Editing a minibinder against FliT

The target was the flagellar protein FliT from Massilia.

Target sequence: MMNADEVLAVYERVSALNEQMLAAAQRSDWDNLLMLEADCHDQVEVLKKNAPIQGLSSEVRARKIELIQRILACDREIRSITETWTKQLAALLGNTSSQRKLNAAYGMSR

Starting binder sequence: DEALRRFRRRKKELSKEAKEQQAEIKKLMEKVKDTGNEKPIMQLEADIRIYGKLYLIEVDFLEEQEEEEEEEEDEE

Every structure and every effect on binding described here came from computational prediction, and none was measured.

The first round changed the binder's V to A at position 32 and L to E at position 54. V32 had rested against the target's L89, and L54 against its D75 and R79. The pair was predicted to weaken binding, and the starting design remained the parent. The variant could not be placed reliably, but a smaller side chain at L89 or a negative charge near D75 may have hurt.

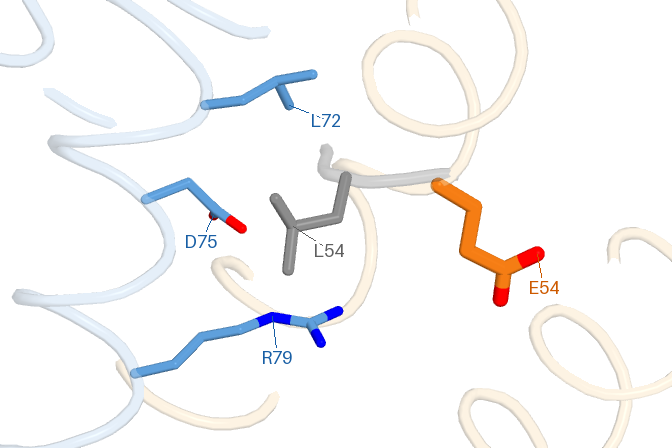
L to E at position 54 beside target L72, D75 and R79, with the old side chain gray, the new one orange and target residues blue. Each close-up shows one of several predicted models, with close polar atoms joined by dashes; the text follows the consensus of the predictions, so the two can differ.

Round two made L to I at position 44 and F to I at position 61, where the binder had touched target L89 and I68, respectively. Predicted binding weakened, and the edits were dropped. The binding geometry was uncertain, so contacts offered no explanation. Isoleucine branches close to the backbone and need not fit where other hydrophobic residues do.

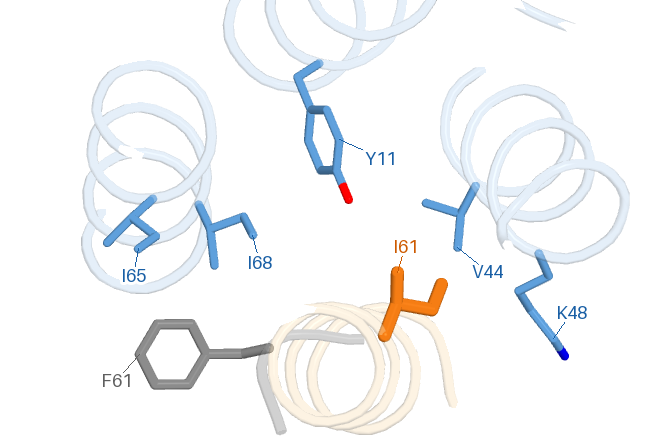
F to I at position 61 near target I65 and I68, with the variant laid onto the parent's pose.

Round three combined L to F at position 28 with K to Y at position 53. L28 had packed against target L89 and A90, while K53 had hydrogen-bonded to the target's N18, touched C40 and formed a salt bridge with D75. These edits were predicted to weaken binding and were discarded. No dependable pose emerged, though either ring might have been too bulky.

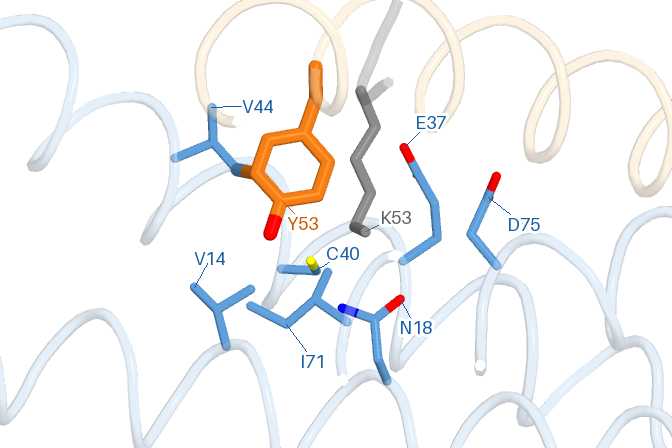
K to Y at position 53 among target N18, C40, V44 and D75.

Next came L to Y at position 28, again at the contact with target L89 and A90, and D to L at position 34, which had no lasting contact with the target. Binding was expected to weaken, so the parent stayed. With the placement again uncertain, a poor fit for rings at position 28 was only a possibility.

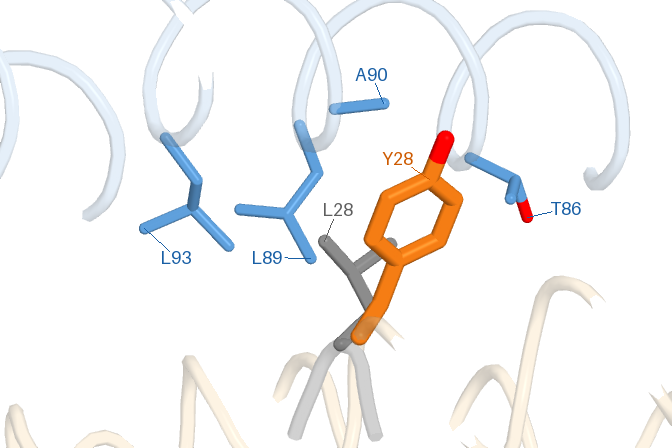
L to Y at position 28 near target T86, L89, A90 and L93.

Round five introduced L to E at position 28 and I to E at position 50. Besides the contact of L28 with target L89 and A90, this affected the packing of I50 against target I78 and R79. The prediction was for weaker binding, and neither edit was kept. The pose was unreliable, but burying charges in place of hydrophobic side chains is generally costly.

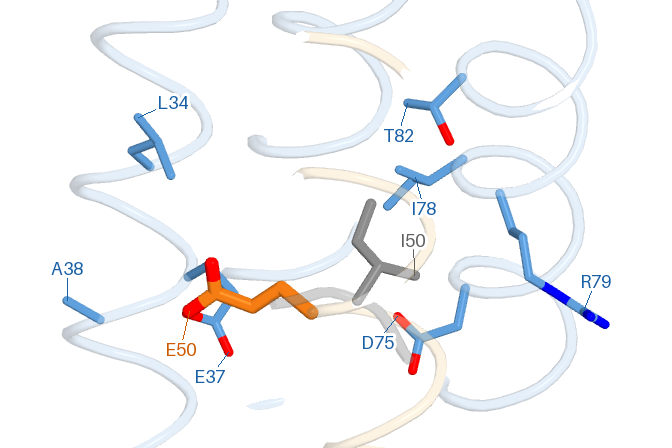
I to E at position 50 near target E37, I78 and R79, with the variant laid onto the parent's pose.

Round six made a single edit, Q to L at position 43, in the binder's second helix. The glutamine had lain against target W30 and Y106, hydrogen-bonding to the latter. The edit was predicted to strengthen binding greatly, and this variant became the parent. Leucine gave up the hydrogen bond but kept both neighbors and reached target L34 and W85. Binder L44 also gained contact with W85. This aromatic, hydrophobic patch probably suited a nonpolar side chain much better than an amide.

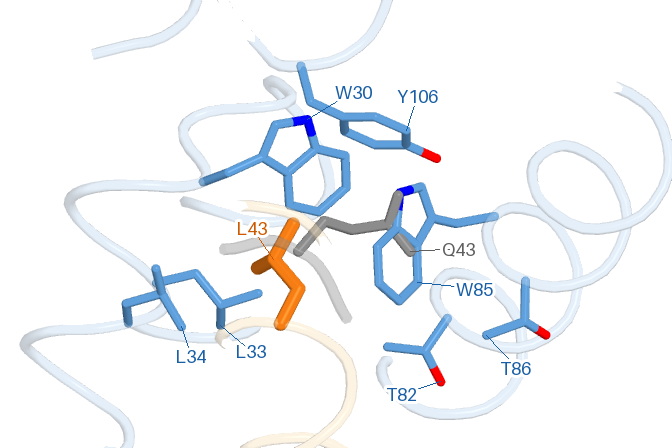
Q to L at position 43 among target W30, L34, W85 and Y106.

Round seven paired D to L at position 47 with L to R at position 54. D47 had hydrogen-bonded to target T82, and L54 had leaned on target R79. Together they strengthened predicted binding, and both were carried forward. L47 packed against the target's T82 and W85, plausibly extending the hydrophobic patch while removing a charge from it. R54 lay against target D75 and R79, close to an opposite charge but also a like one, and binder K53 lost its salt bridge to D75. Neither edit could be credited alone.

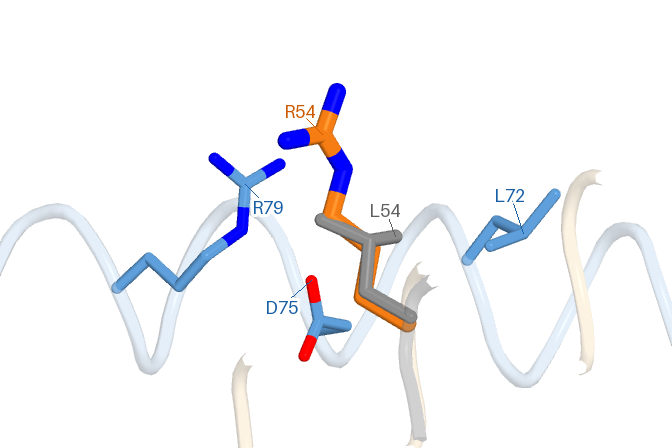
L to R at position 54 beside target L72, D75 and R79.

In round eight, A to L at position 46 accompanied E to Y at position 71. A46 had sat against target E37, and E71 had formed a salt bridge with target R61. Binding was predicted to weaken sharply, and the variant was set aside. L46 touched the target's L33 and L34 as well as E37, but binder I50 lost contact with E37, and Y71 found no stable partner. Crowding at position 46, the lost salt bridge or both could have outweighed the added packing.

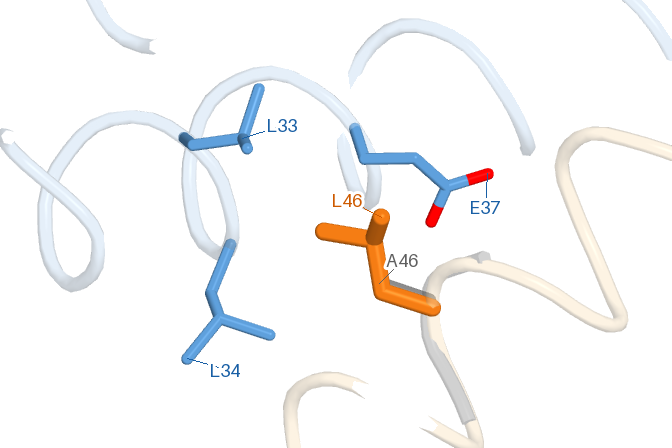
A to L at position 46 beside target L33, L34 and E37.

Round nine changed T to V at position 35 and K to I at position 39, whose original side chains had touched target L102 and Y106, respectively. Weaker binding was predicted, leaving the parent in place. V35 still met L102, whereas I39 only grazed target D31. These small shifts did not clearly explain the loss.

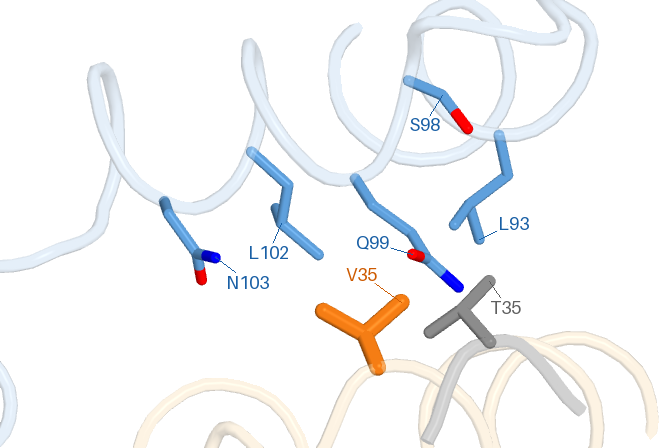
T to V at position 35 near target Q99, L102 and N103.

The edits in round ten were L to F at position 56 and I to M at position 57. L56 had contacted target K48, and I57 had nestled against target I68, I71 and L72. This combination was predicted to strengthen binding and became the parent. F56 added the target's L47, and M57 added its Y11, both retaining their earlier partners. Binder D60 also gained a salt bridge to target K64 and contact with I68. The larger ring and longer, flexible methionine probably filled this surface better, although their contributions were not separated.

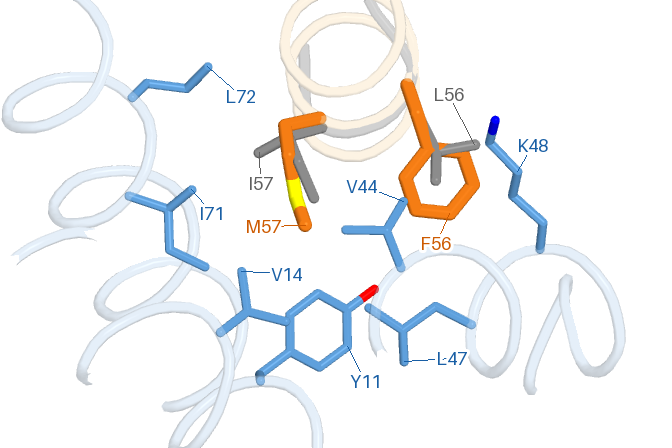
L to F at position 56 and I to M at position 57 near target Y11, L47, K48, I71 and L72.

Round eleven made P to A at position 40 and E to N at position 68. P40 had packed against target W85, while E68 had only brushed target R61 and I65. Predicted binding was essentially unchanged, and the parent was retained. A40 just reached W85, and N68 just reached R61, suggesting that neither original side chain was essential.

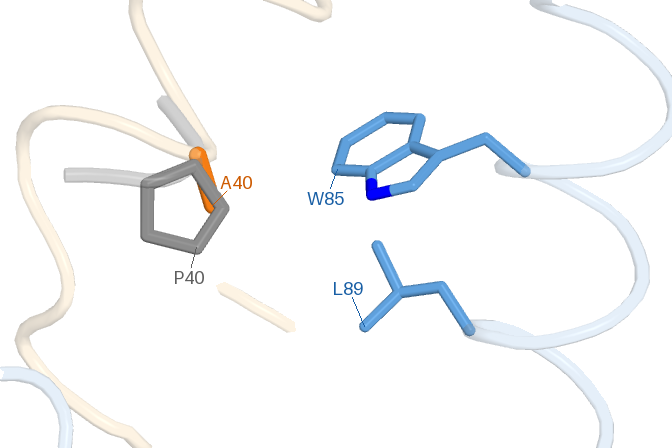
P to A at position 40 beside target W85 and L89.

Round twelve changed only M to E at position 57, where methionine had lain among target Y11, I68, I71 and L72. The edit was predicted to weaken binding severely and was rejected. The binder shifted, leaving E57 near the like charge of target E45, with a backbone-mediated hydrogen bond to target K48. Contacts as distant as binder L28 with target T86 disappeared. The hydrophobic site apparently could not accommodate a carboxylate.

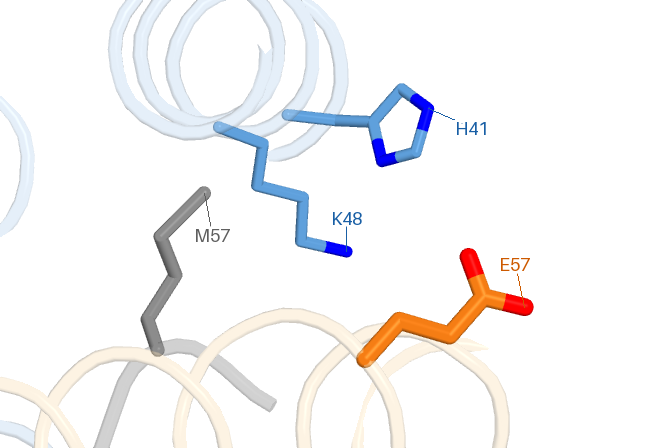
M to E at position 57 near target H41 and K48, with the old binder laid onto the new pose.

Round thirteen joined K to A at position 53 with E to N at position 68. K53 had hydrogen-bonded to target N18 and touched C40 and V44, and E68 had skimmed target R61 and I65. Little change in binding was predicted, so neither edit was adopted. A53 kept only V44, but N68 hydrogen-bonded to R61 and binder R54 gained a salt bridge with target D75. Those gains may have offset the loss.

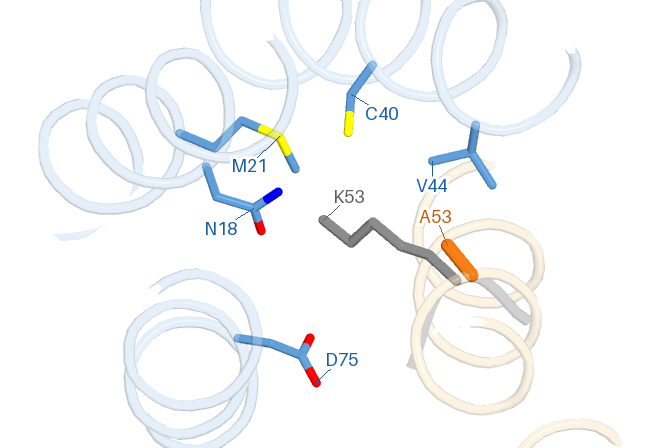
K to A at position 53 near target N18, C40 and V44.

In round fourteen, K to L at position 39 replaced a lysine that formed a salt bridge with target D31 in this parent. Predicted binding held steady, and the parent stood. Leucine made only glancing contact with target W30, D31, L34 and Y106, so the salt bridge probably contributed little.

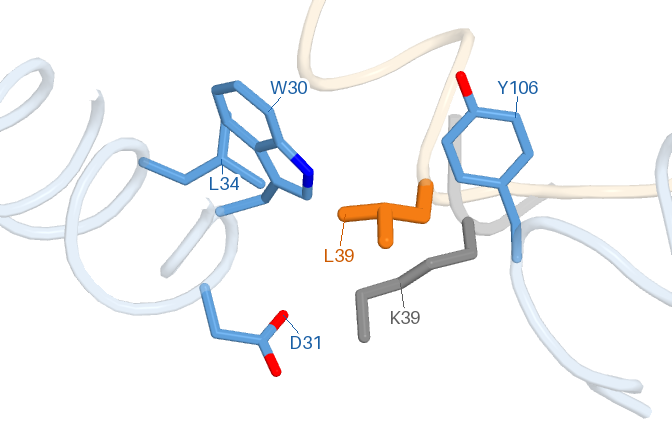
K to L at position 39 near target W30, D31, L34 and Y106.

Round fifteen made M to E at position 42, which had rested on target L34. This left predicted binding about the same and was not carried forward. E42 still touched L34, though binder K39 lost its bridge to target D31. Unlike position 57, this site tolerated a charge, perhaps because it lay at the interface's edge.

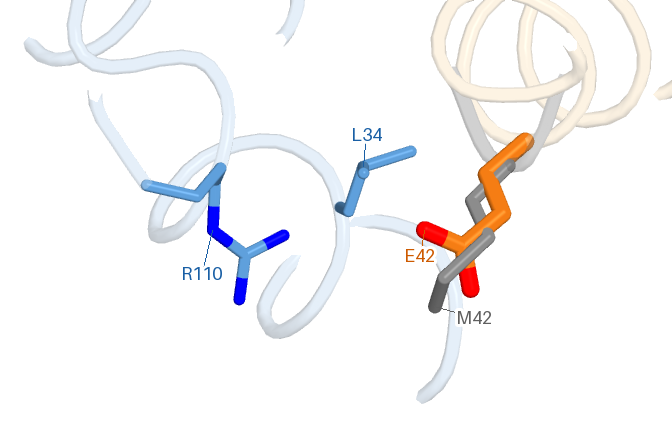
M to E at position 42 near target L34 and R110.

Round sixteen brought R to Y at position 49 and D to T at position 60. R49 had formed a salt bridge with target E37 and touched H41. D60 had hydrogen-bonded to target Y11, paired with K64 and contacted I68. The edits were predicted to weaken binding and were dropped. Y49 and T60 preserved the packing but lost the salt bridges and hydrogen bond, suggesting that at least one of these polar interactions mattered.

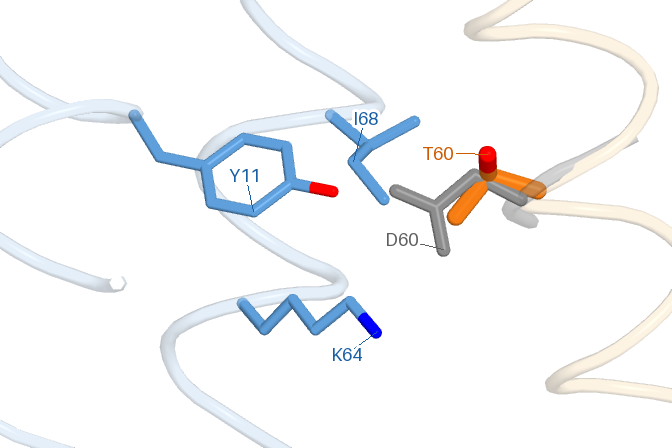
D to T at position 60 beside target Y11, K64 and I68.

Round seventeen made I to L at position 50 and K to M at position 53. I50 had touched target M21 and E37, and K53 had engaged target N18, C40 and V44. Binding was predicted to stay much the same, and the parent was kept. L50 retained the same neighbors, while M53 packed against target N18, V44, I71 and D75, possibly compensating for the lost hydrogen bond to N18.

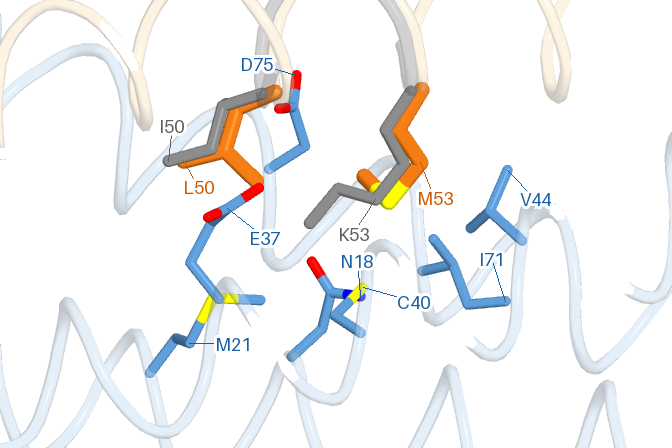
I to L at position 50 and K to M at position 53 near target N18, M21, E37, V44, I71 and D75.

The best design was therefore the one from round ten, carrying Q to L at position 43, D to L at 47, L to R at 54, L to F at 56 and I to M at 57. Its interface was modelled confidently, and it was predicted to bind far more strongly than the starting design.

Final binder sequence: DEALRRFRRRKKELSKEAKEQQAEIKKLMEKVKDTGNEKPIMLLEALIRIYGKRYFMEVDFLEEQEEEEEEEEDEE

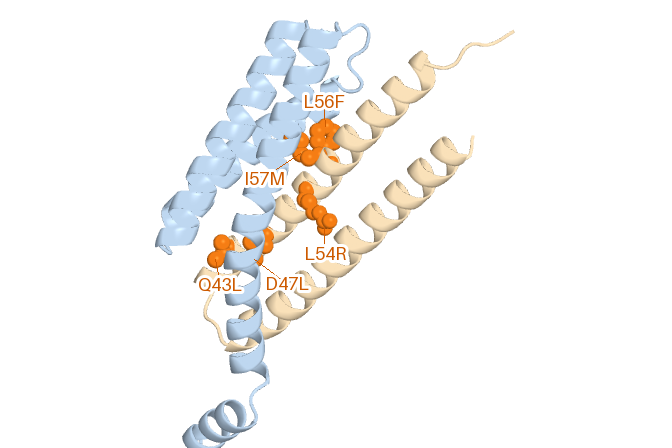
The final complex, with the target pale blue, the binder pale orange and side chains that differ from the start as orange spheres.

The predictions favored a binder whose second helix covered two hydrophobic regions of FliT. Leucine at binder position 43 suited target W30, L34 and W85, with leucine at 47 alongside. Methionine at binder position 57 suited target Y11, I68, I71 and L72, with phenylalanine at 56 nearby. The support was clearest for nonpolar side chains at 43 and 57, which were edited alone.

Paired edits more tentatively favored arginine at binder position 54, aliphatic residues at 28 and 50, a small residue at 46, and complementary charges: binder R49 facing target E37, binder D60 facing target K64, and binder E71 facing target R61. Binder positions 39, 40, 42, 53 and 68 tolerated some substitutions without predicted gain. Above all, the predictions argued against placing a charge in the hydrophobic site around binder position 57, and they cautioned against trading salt bridges for bulk or packing alone.